Residue replacements in a minibinder against 4'-phosphopantetheinyl transferase

The binder covers a surface of an actinomycete 4'-phosphopantetheinyl transferase where helices, strands and loops bring together aromatic, aliphatic and charged side chains. The binder itself is a helical protein of 73 residues. All complexes described here are models, and their binding outcomes are predicted rather than measured.

Target sequence: MLADLLPPGVEVTERHGPPVTVPLFADEERAVAQAVPARRAEYAAVRGCAREALSRLGVTTLAVPSAPNRAPVWPQGVVGSMTHCAGYRAAAVARAGSWAGLGIDAEPRAPLPPEVADLVLDESERAPLAELDPALCADRVLFSAKESAYKVWSPITGVWLGFEDVRVHLEDDTFVVRLLKPGLGVDELRGRWAVGDDLLVTALALPR

Starting binder sequence: MTEEEIKEKAKYFTDEDFFARLRMVLNGEAGKFSKDAAQIFLYLLQEFYDKGAITEDEFNEAKEAMEKHLATF

Co-folded model of the target and the binder:
């Protein structure tokens, strides 16, 4: 799913099904030292996806530890993003010389709870969503697009980007994120989305 | 909401829903939460802490911010 949404030069590994056992590097272990086995297994499984994608990119440093703010620490010269939801995990990586940032997000195909929707959706976004087939769960697609945008924004700017700081427009299999804050050097991010049987995905790649 | 109503609503929240809201709270946006959203958040915050998904610092900071906000209702 995600591999089809990203341009050439971005290496993607995605896996369906239960998490497989993957050993962690010593510097990755800290993030899950206190985690229950299921959480540790998912953390390790998404790191397995990252290693495979880094290997295809030709990178020899394969550990991706977590920073104190939970952000992944990519090898020098690499930009990347990771995501998981129940039964799915993926990693996308690319050379920093060609790409300023990547954002990927996977969500279960389910509507947003009202308490989440009220925090995520602007009123200007709600009316277009109401015109779409409810089975698409396009409110969740919009949430996913904002998550992907944050994953591009945050590593570059170091500045908070709240849900109210962006506006998302969905069109066919694409989306546009209008940035209401400066800092990225562009006013918009353009991405792609897809809805499958049990999950939906969004992807952004910001060129350098 | 009652404790049972909170638990029932929490079943419909994904991990992604929780972590997005944690990020809001840790960035000073607890004040945007409705009373119901705040109560559900505190319930989920404890669950994610108990399963080792967040640090003690994140838990203490987010709990303090949201309890302060909840007291305004």
């Amino acid at each position: 799913m995600l591999a089809d949404l990203l341009p050439p030069g971005v290496e993607v590994t995605e896996r369906h099904g239960p998490p497989v056992t993957v050993p962690l590097f010593a510097d990755e272990e800290r993030a899950v030292a206190q985690a229950v086995p299921a959480r540790r297994a998912e953390y390790a499984a998404v790191r397995g996806c990252a290693r495979e994608a880094l290997s295809r990119l030709g990178v020899t440093t394969l550990a991706v530890p977590s920073a104190p703010n939970r952000a992944p620490v990519w090898p020098q010269g690499v930009v990347g993003s990771m995501t998981h939801c129940a039964g799915y995990r993926a990693a996308a990586v690319a050379r920093a010389g060609s790409w300023a940032g990547l954002g990927i997000d996977a969500e279960p195909r389910a509507p947003l709870p009202p308490e989440v929707a009220d925090l995520v959706l602007d009123e200007s976004e709600r009316a277009p969503l109401a015109e779409l087939d409810p089975a698409l769960c396009a409110d969740r697609v919009l949430f996913s697009a904002k998550e992907s945008a944050y994953k591009v924004w945050s590593p570059i700017t170091g500045v908070w980007l709240g849900f109210e700081d962006v506006r998302v427009h969905l069109e066919d299999d694409t989306f546009v994120v209008r940035l209401l804050k400066p800092g990225l050097g562009v006013d918009e991010l353009r991405g792609r989305w897809a809805v499958g049987d049990d999950l939906l995905v969004t992807a952004l790649a910001l060129p350098r | 909401m009652t404790e049972e109503e909170i638990k029932e609503k929490a079943k419909y929240f994904t991990d992604e829903d929780f972590f997005a809201r944690l990020r809001m709270v840790l960035n000073g946006e607890a004040g945007k939460f409705s009373k119901d959203a705040a109560q559900i958040f505190l319930y989920l915050l404890q669950e994610f802490y108990d399963k080792g998904a967040i640090t003690e610092d994140e838990f203490n900071e987010a709990k303090e911010a949201m309890e302060k906000h909840l007291a305004t209702f």

Initially, binder helix 2 lies against target Leu119, Phe143, Trp160 and Phe163, while helix 3 and the following loop reach target Glu115, Val36 and Arg70. Every replacement is in the binder, and each mutant is made from and compared with the baseline, the best design so far.

(1) D17E/G52H alters Asp17 in helix 2, which pairs with target Arg140, touches Val116 and lies near Glu107, and loop residue Gly52, which grazes target Gln34 and Ala35. Predicted binding is improved, and this mutant becomes the baseline. Glu17 keeps the salt bridge and adds packing against target Pro113 and Phe143, while His52 meets target Gln34. Glutamate's longer reach may help offset the loss of backbone hydrogen bonds to target Val36 and Arg70, but neither replacement is isolated.

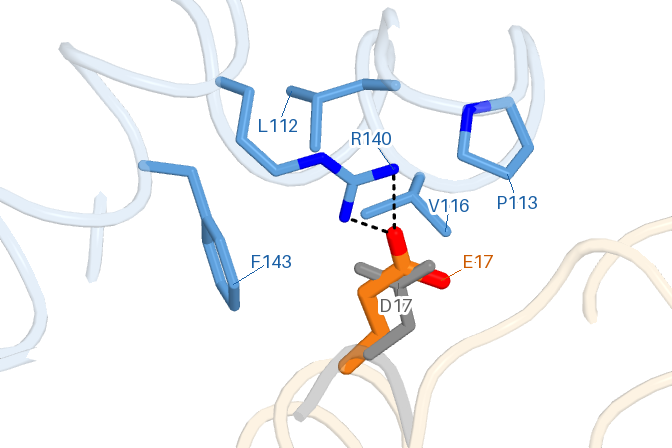
D17E is shown near target Pro113, Val116, Arg140 and Phe143, with the old side chain gray, the new one orange and target residues blue. These views use one predicted model apiece and draw its polar contacts as dashes; the text counts only contacts that most of the models share.

(2) In Y12M/F13V/I54E, the outgoing Phe13 rests on target Pro113 and Val116, whereas Tyr12 and Ile54 only brush target Pro113 and Arg70, respectively. The mutant is expected to reduce affinity greatly and is discarded. Glu54 forms salt bridges with target Arg39 and Arg70, but Val13 has no stable contact, and Glu17 loses target Pro113. Valine is probably too small to replace the aromatic ring, although the other replacements may contribute.

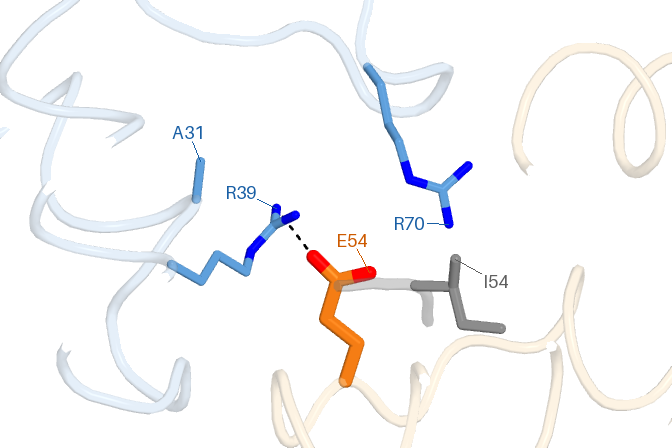
I54E is shown with target Arg39 and Arg70, the old binder superimposed on the new pose.

(3) Y12E/E17R/H52R replaces the peripheral Tyr12, the Glu17 paired with target Arg140, and the His52 lying against target Gln34. Predicted binding is sharply reduced, so the baseline stands. The mutant cannot be placed reliably on the target. Repulsion between Arg17 and target Arg140 is a plausible but unconfirmed cause.

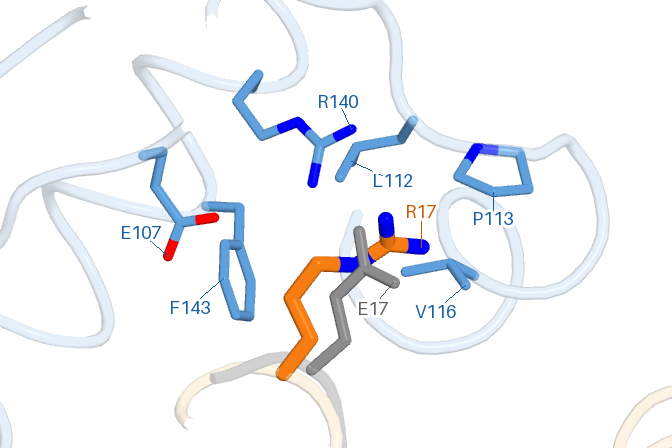
E17R is shown among target Glu107, Val116, Arg140 and Phe143.

(4) M24L/A53N changes Met24 in helix 2, which contacts target Leu119, Trp160 and Phe163, and loop residue Ala53, which skims target Arg39 and Arg70. The pair is predicted to be deleterious and is dropped. Asn53 gains packing on target Arg39 and a backbone hydrogen bond to Arg70, but Leu24 no longer reaches target Leu119, and Glu16 also loses packing. Flexible methionine may span this hydrophobic patch better than branched leucine.

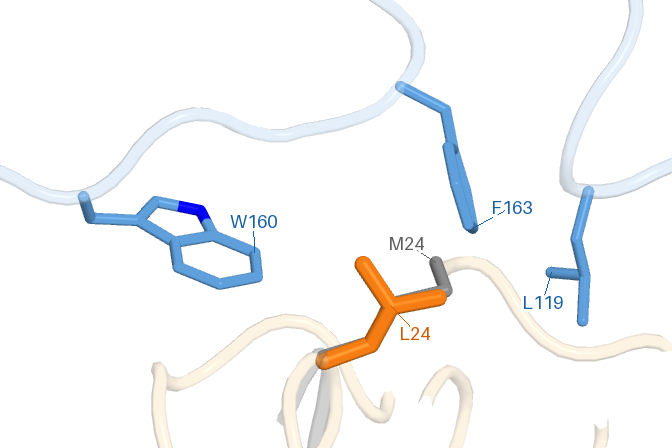
M24L is shown against target Leu119, Trp160 and Phe163.

(5) D15L/I40V/I54T involves Asp15, which has no regular partner, Ile40 in helix 3, which leans on target Glu115, and Ile54, at the fringe of target Arg70. A large loss of affinity is expected, and the baseline is retained. No dependable complex emerges, and the sparse original contacts do not explain so large an effect.

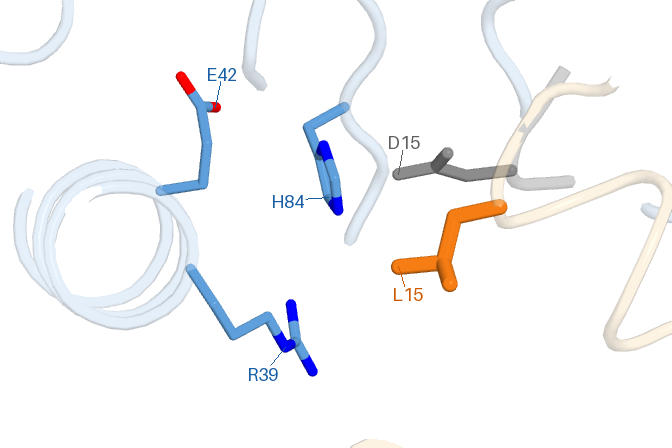
D15L is shown near target Arg39, Glu42 and His84.

(6) T14S/E17D/N27R affects Thr14, which touches target Pro108, Glu17, which bridges to target Arg140, and Asn27, which lies on target Trp160. This combination is predicted to be strongly deleterious and is not kept. Its placement on the target is uncertain. Shortening two contacting side chains while adding a bulky cation may disturb the fit, but these effects cannot be separated.

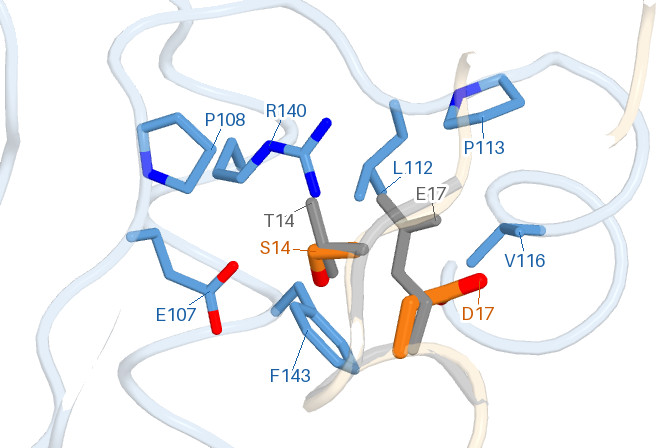
E17D and T14S are shown with target Pro108, Val116 and Arg140, the mutant superimposed on the earlier design's pose.

(7) E16S replaces a helix 2 glutamate that touches target Phe143 and sits among the acidic target residues Asp105, Glu107 and Glu147. The replacement is expected to enhance affinity and is carried forward. Ser16 hydrogen-bonds to target Glu107 and still contacts Phe143. The new bond and relief of charge repulsion probably help, though their value may depend on the surrounding sequence.

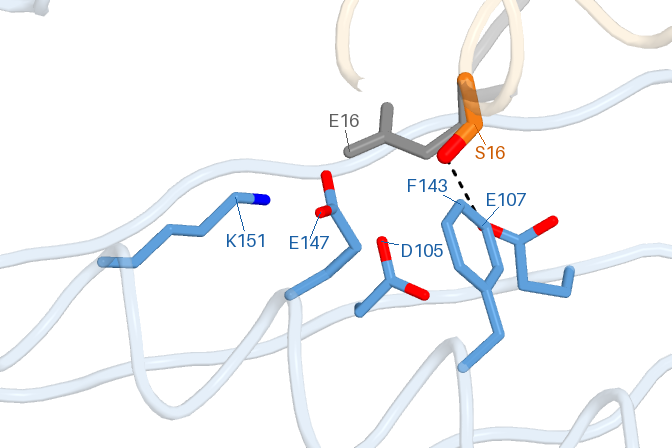
E16S is shown with target Asp105, Glu107, Phe143 and Glu147.

(8) R21M/K51E/H52G alters Arg21, which lies against target Leu119, Lys51, which ends helix 3 and grazes target residues 34 to 36, and His52, on target Gln34. The mutant is predicted to be beneficial and becomes the baseline. Met21 keeps the leucine contact without a charge. Glu51 forms a salt bridge with target Arg39 and a backbone hydrogen bond with Val36. Binder Asp15 and Phe48 also engage that arginine, and Ala53 regains its backbone bond to target Arg70. An acid beside a flexible glycine may seat this region better, although credit belongs to the set.

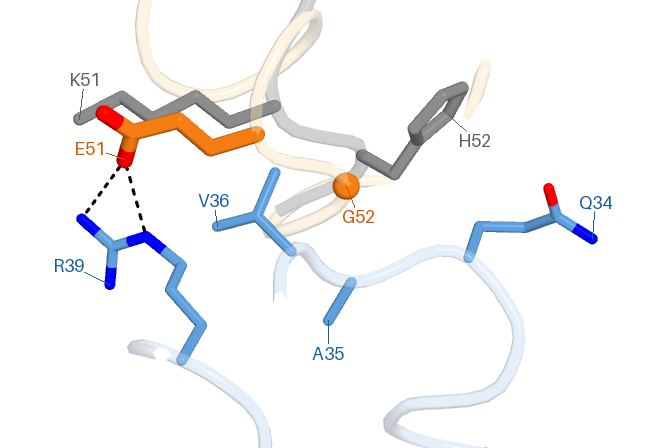
K51E and H52G are shown beside target Gln34, Ala35, Val36 and Arg39.

(9) D15E lengthens the helix 2 acid now paired with target Arg39. Predicted binding is essentially unchanged, and Asp15 stays. Glu15 preserves the salt bridge and adds a hydrogen bond to target His84, so either acid appears adequate.

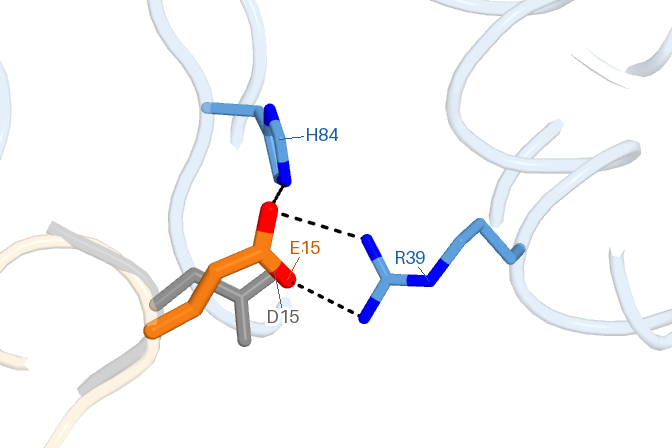
D15E is shown with target Arg39 and His84.

(10) F19Y adds a hydroxyl to a helix 2 ring that rests against target Arg70. It is predicted to be neutral and is not adopted. Tyr19 makes the same contact, which presumably depends on the shared ring.

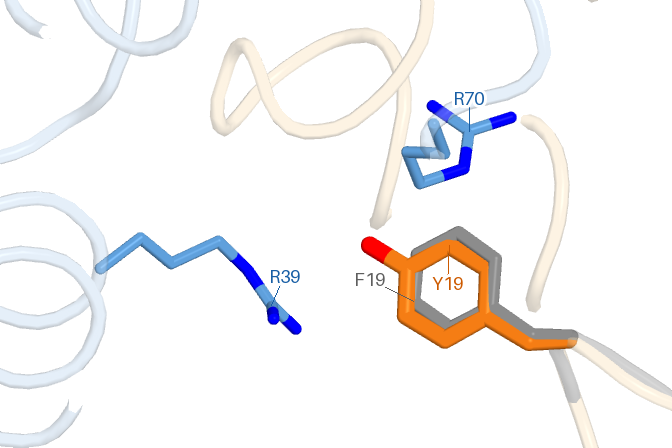
F19Y is shown near target Arg39 and Arg70.

(11) A53L/E58D changes Ala53, which contacts target Arg39 and bonds through its backbone to Arg70, and Glu58 in helix 4, which pairs with target Arg70. Expected affinity is about the same, leaving the baseline in place. The backbone bond disappears, but Leu53 retains the packing and Asp58 the salt bridge, which may suffice.

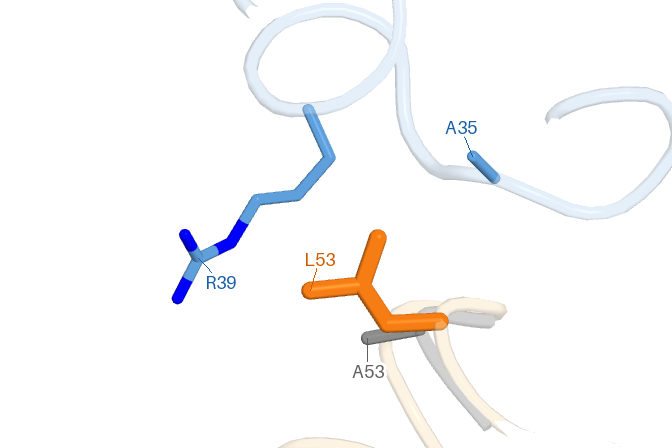
A53L is shown beside target Ala35 and Arg39.

(12) D15E/S16E/N27H replaces helix 2 residues that engage target Arg39, Glu107 and Trp160, respectively. The predicted effect is neutral, and the baseline holds. Glu15 and His27 keep those partners, while Glu16 again packs among the target's acids. Given the earlier benefit of serine, the cost of Glu16 seems to be compensated or dependent on context; the contacts do not settle which.

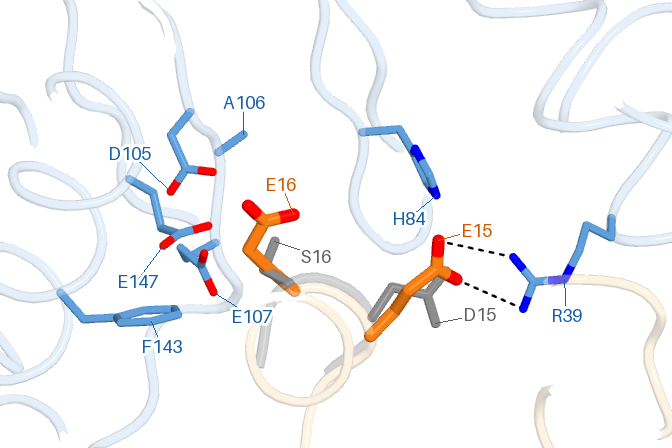
S16E and D15E are shown with target Arg39, Asp105, Glu107 and Glu147.

(13) N27I exchanges the amide lying on target Trp160 for a branched hydrocarbon. No appreciable change in affinity is expected, so Asn27 remains. Ile27 touches the same ring, suggesting that added hydrophobicity offers little here.

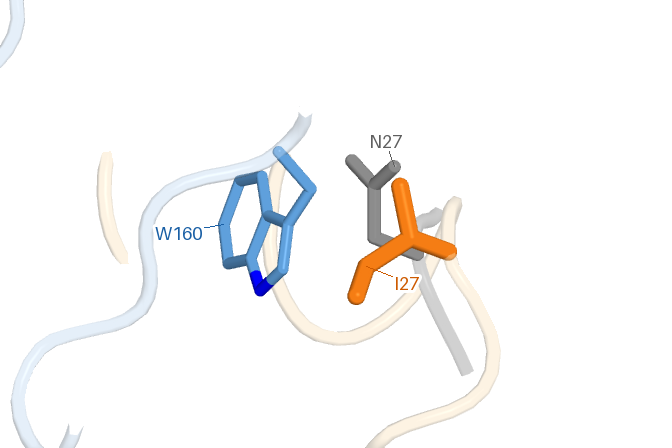
N27I is shown against target Trp160.

(14) R23M/D36H removes Arg23, which pairs with target Glu147 and contacts Tyr150 and Trp160, and Asp36, which sits near the like-charged target Glu115. Predicted binding is about unchanged, and neither replacement is kept. Met23 retains only the tryptophan contact, and His36 scarcely meets target Glu115. Lost attraction and relieved repulsion may cancel, or both may be minor.

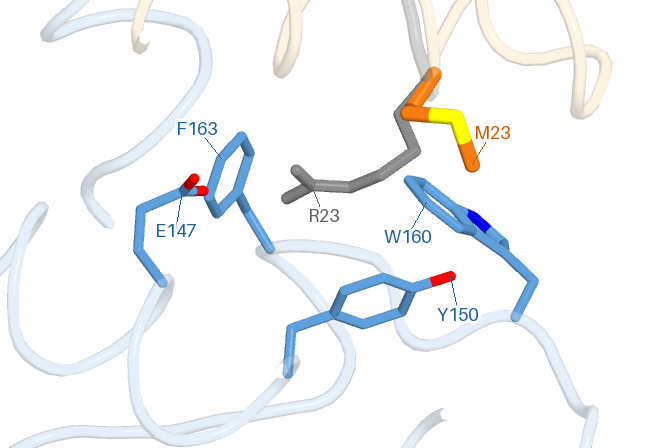
R23M is shown with target Glu147, Tyr150 and Trp160.

(15) D15E/E17D/F59Y changes the acids paired with target Arg39 and Arg140, along with Phe59 in helix 4, which lacks a persistent target contact. The mutant is predicted to be neutral and is set aside. Both salt bridges survive, and Tyr59 remains unengaged. Asp17 loses target Pro113 and Phe143, perhaps balanced by new hydrogen bonds from Glu15 to target His84 and from Thr14 to target Arg140.

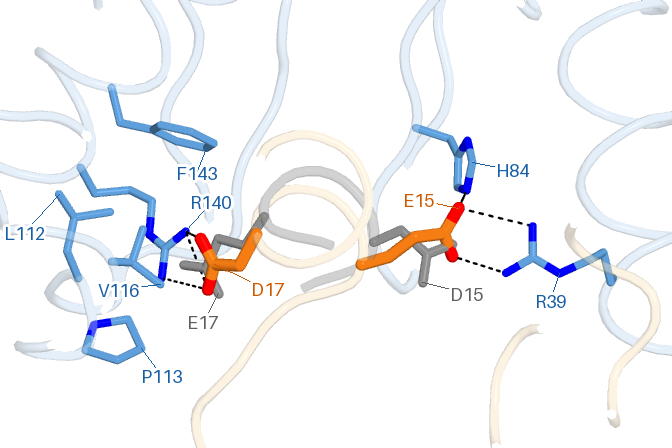
E17D and D15E are shown with target Arg39, His84, Val116 and Arg140.

(16) S16R/T55W enlarges Ser16, hydrogen-bonded to target Glu107, and loop residue Thr55, in marginal contact with target Arg70. Expected affinity stays roughly level, and the baseline is kept. Arg16 forms salt bridges with target Asp105 and Glu107, while Trp55 lies against target Ala31 and Arg70. The cost of desolvating and ordering large side chains may absorb these gains.

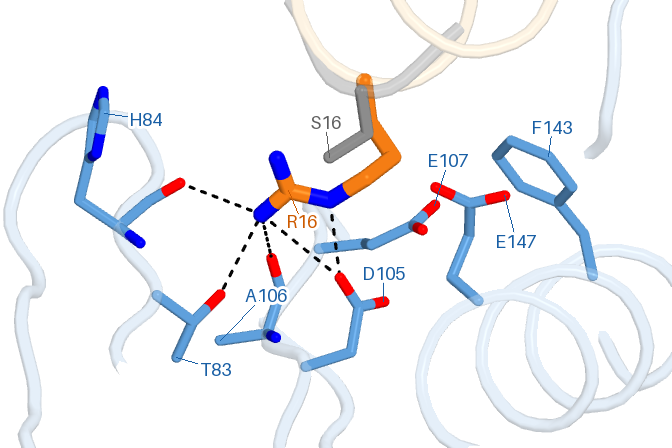
S16R is shown among target Thr83, His84, Asp105 and Glu107.

The best design is mutant 8, which carries E16S/D17E/R21M/K51E relative to the start, with Gly52 restored. Its predicted binding is greatly improved over the starting design, and its interface is modelled with confidence.

Final binder sequence: MTEEEIKEKAKYFTDSEFFAMLRMVLNGEAGKFSKDAAQIFLYLLQEFYDEGAITEDEFNEAKEAMEKHLATF

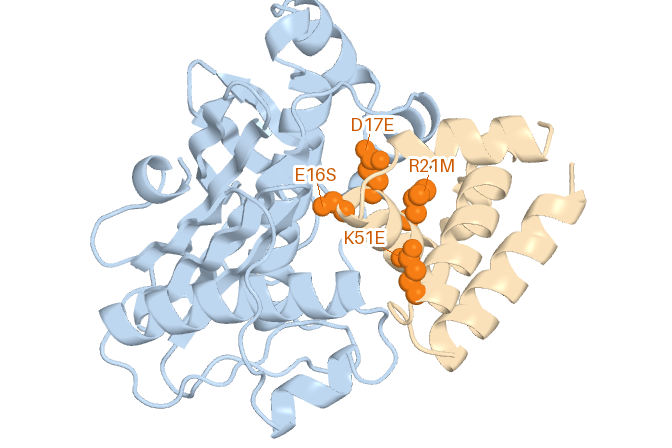
The whole final complex is shown with the target pale blue, the binder pale orange and side chains that differ from the start as orange spheres.

The predictions favor a hydrophobic center flanked by complementary charges. At the center, they point to an aromatic binder residue 13 against target Pro113 and Val116, and to methionines at 21 and 24 over target Leu119, the latter also reaching Trp160 and Phe163. Around it, they favor an acid at binder position 17 for target Arg140, acids at 15 and 51 for target Arg39, and a small polar residue at 16, where arginine is also tolerated. Binder positions 19, 27, 53 and 58 accept some variation without gain. The changes to avoid are shrinking Phe13, placing a cation at 17 and substituting leucine for Met24, although each is inferred from a combined mutant, as well as the combinations D15L/I40V/I54T and T14S/E17D/N27R.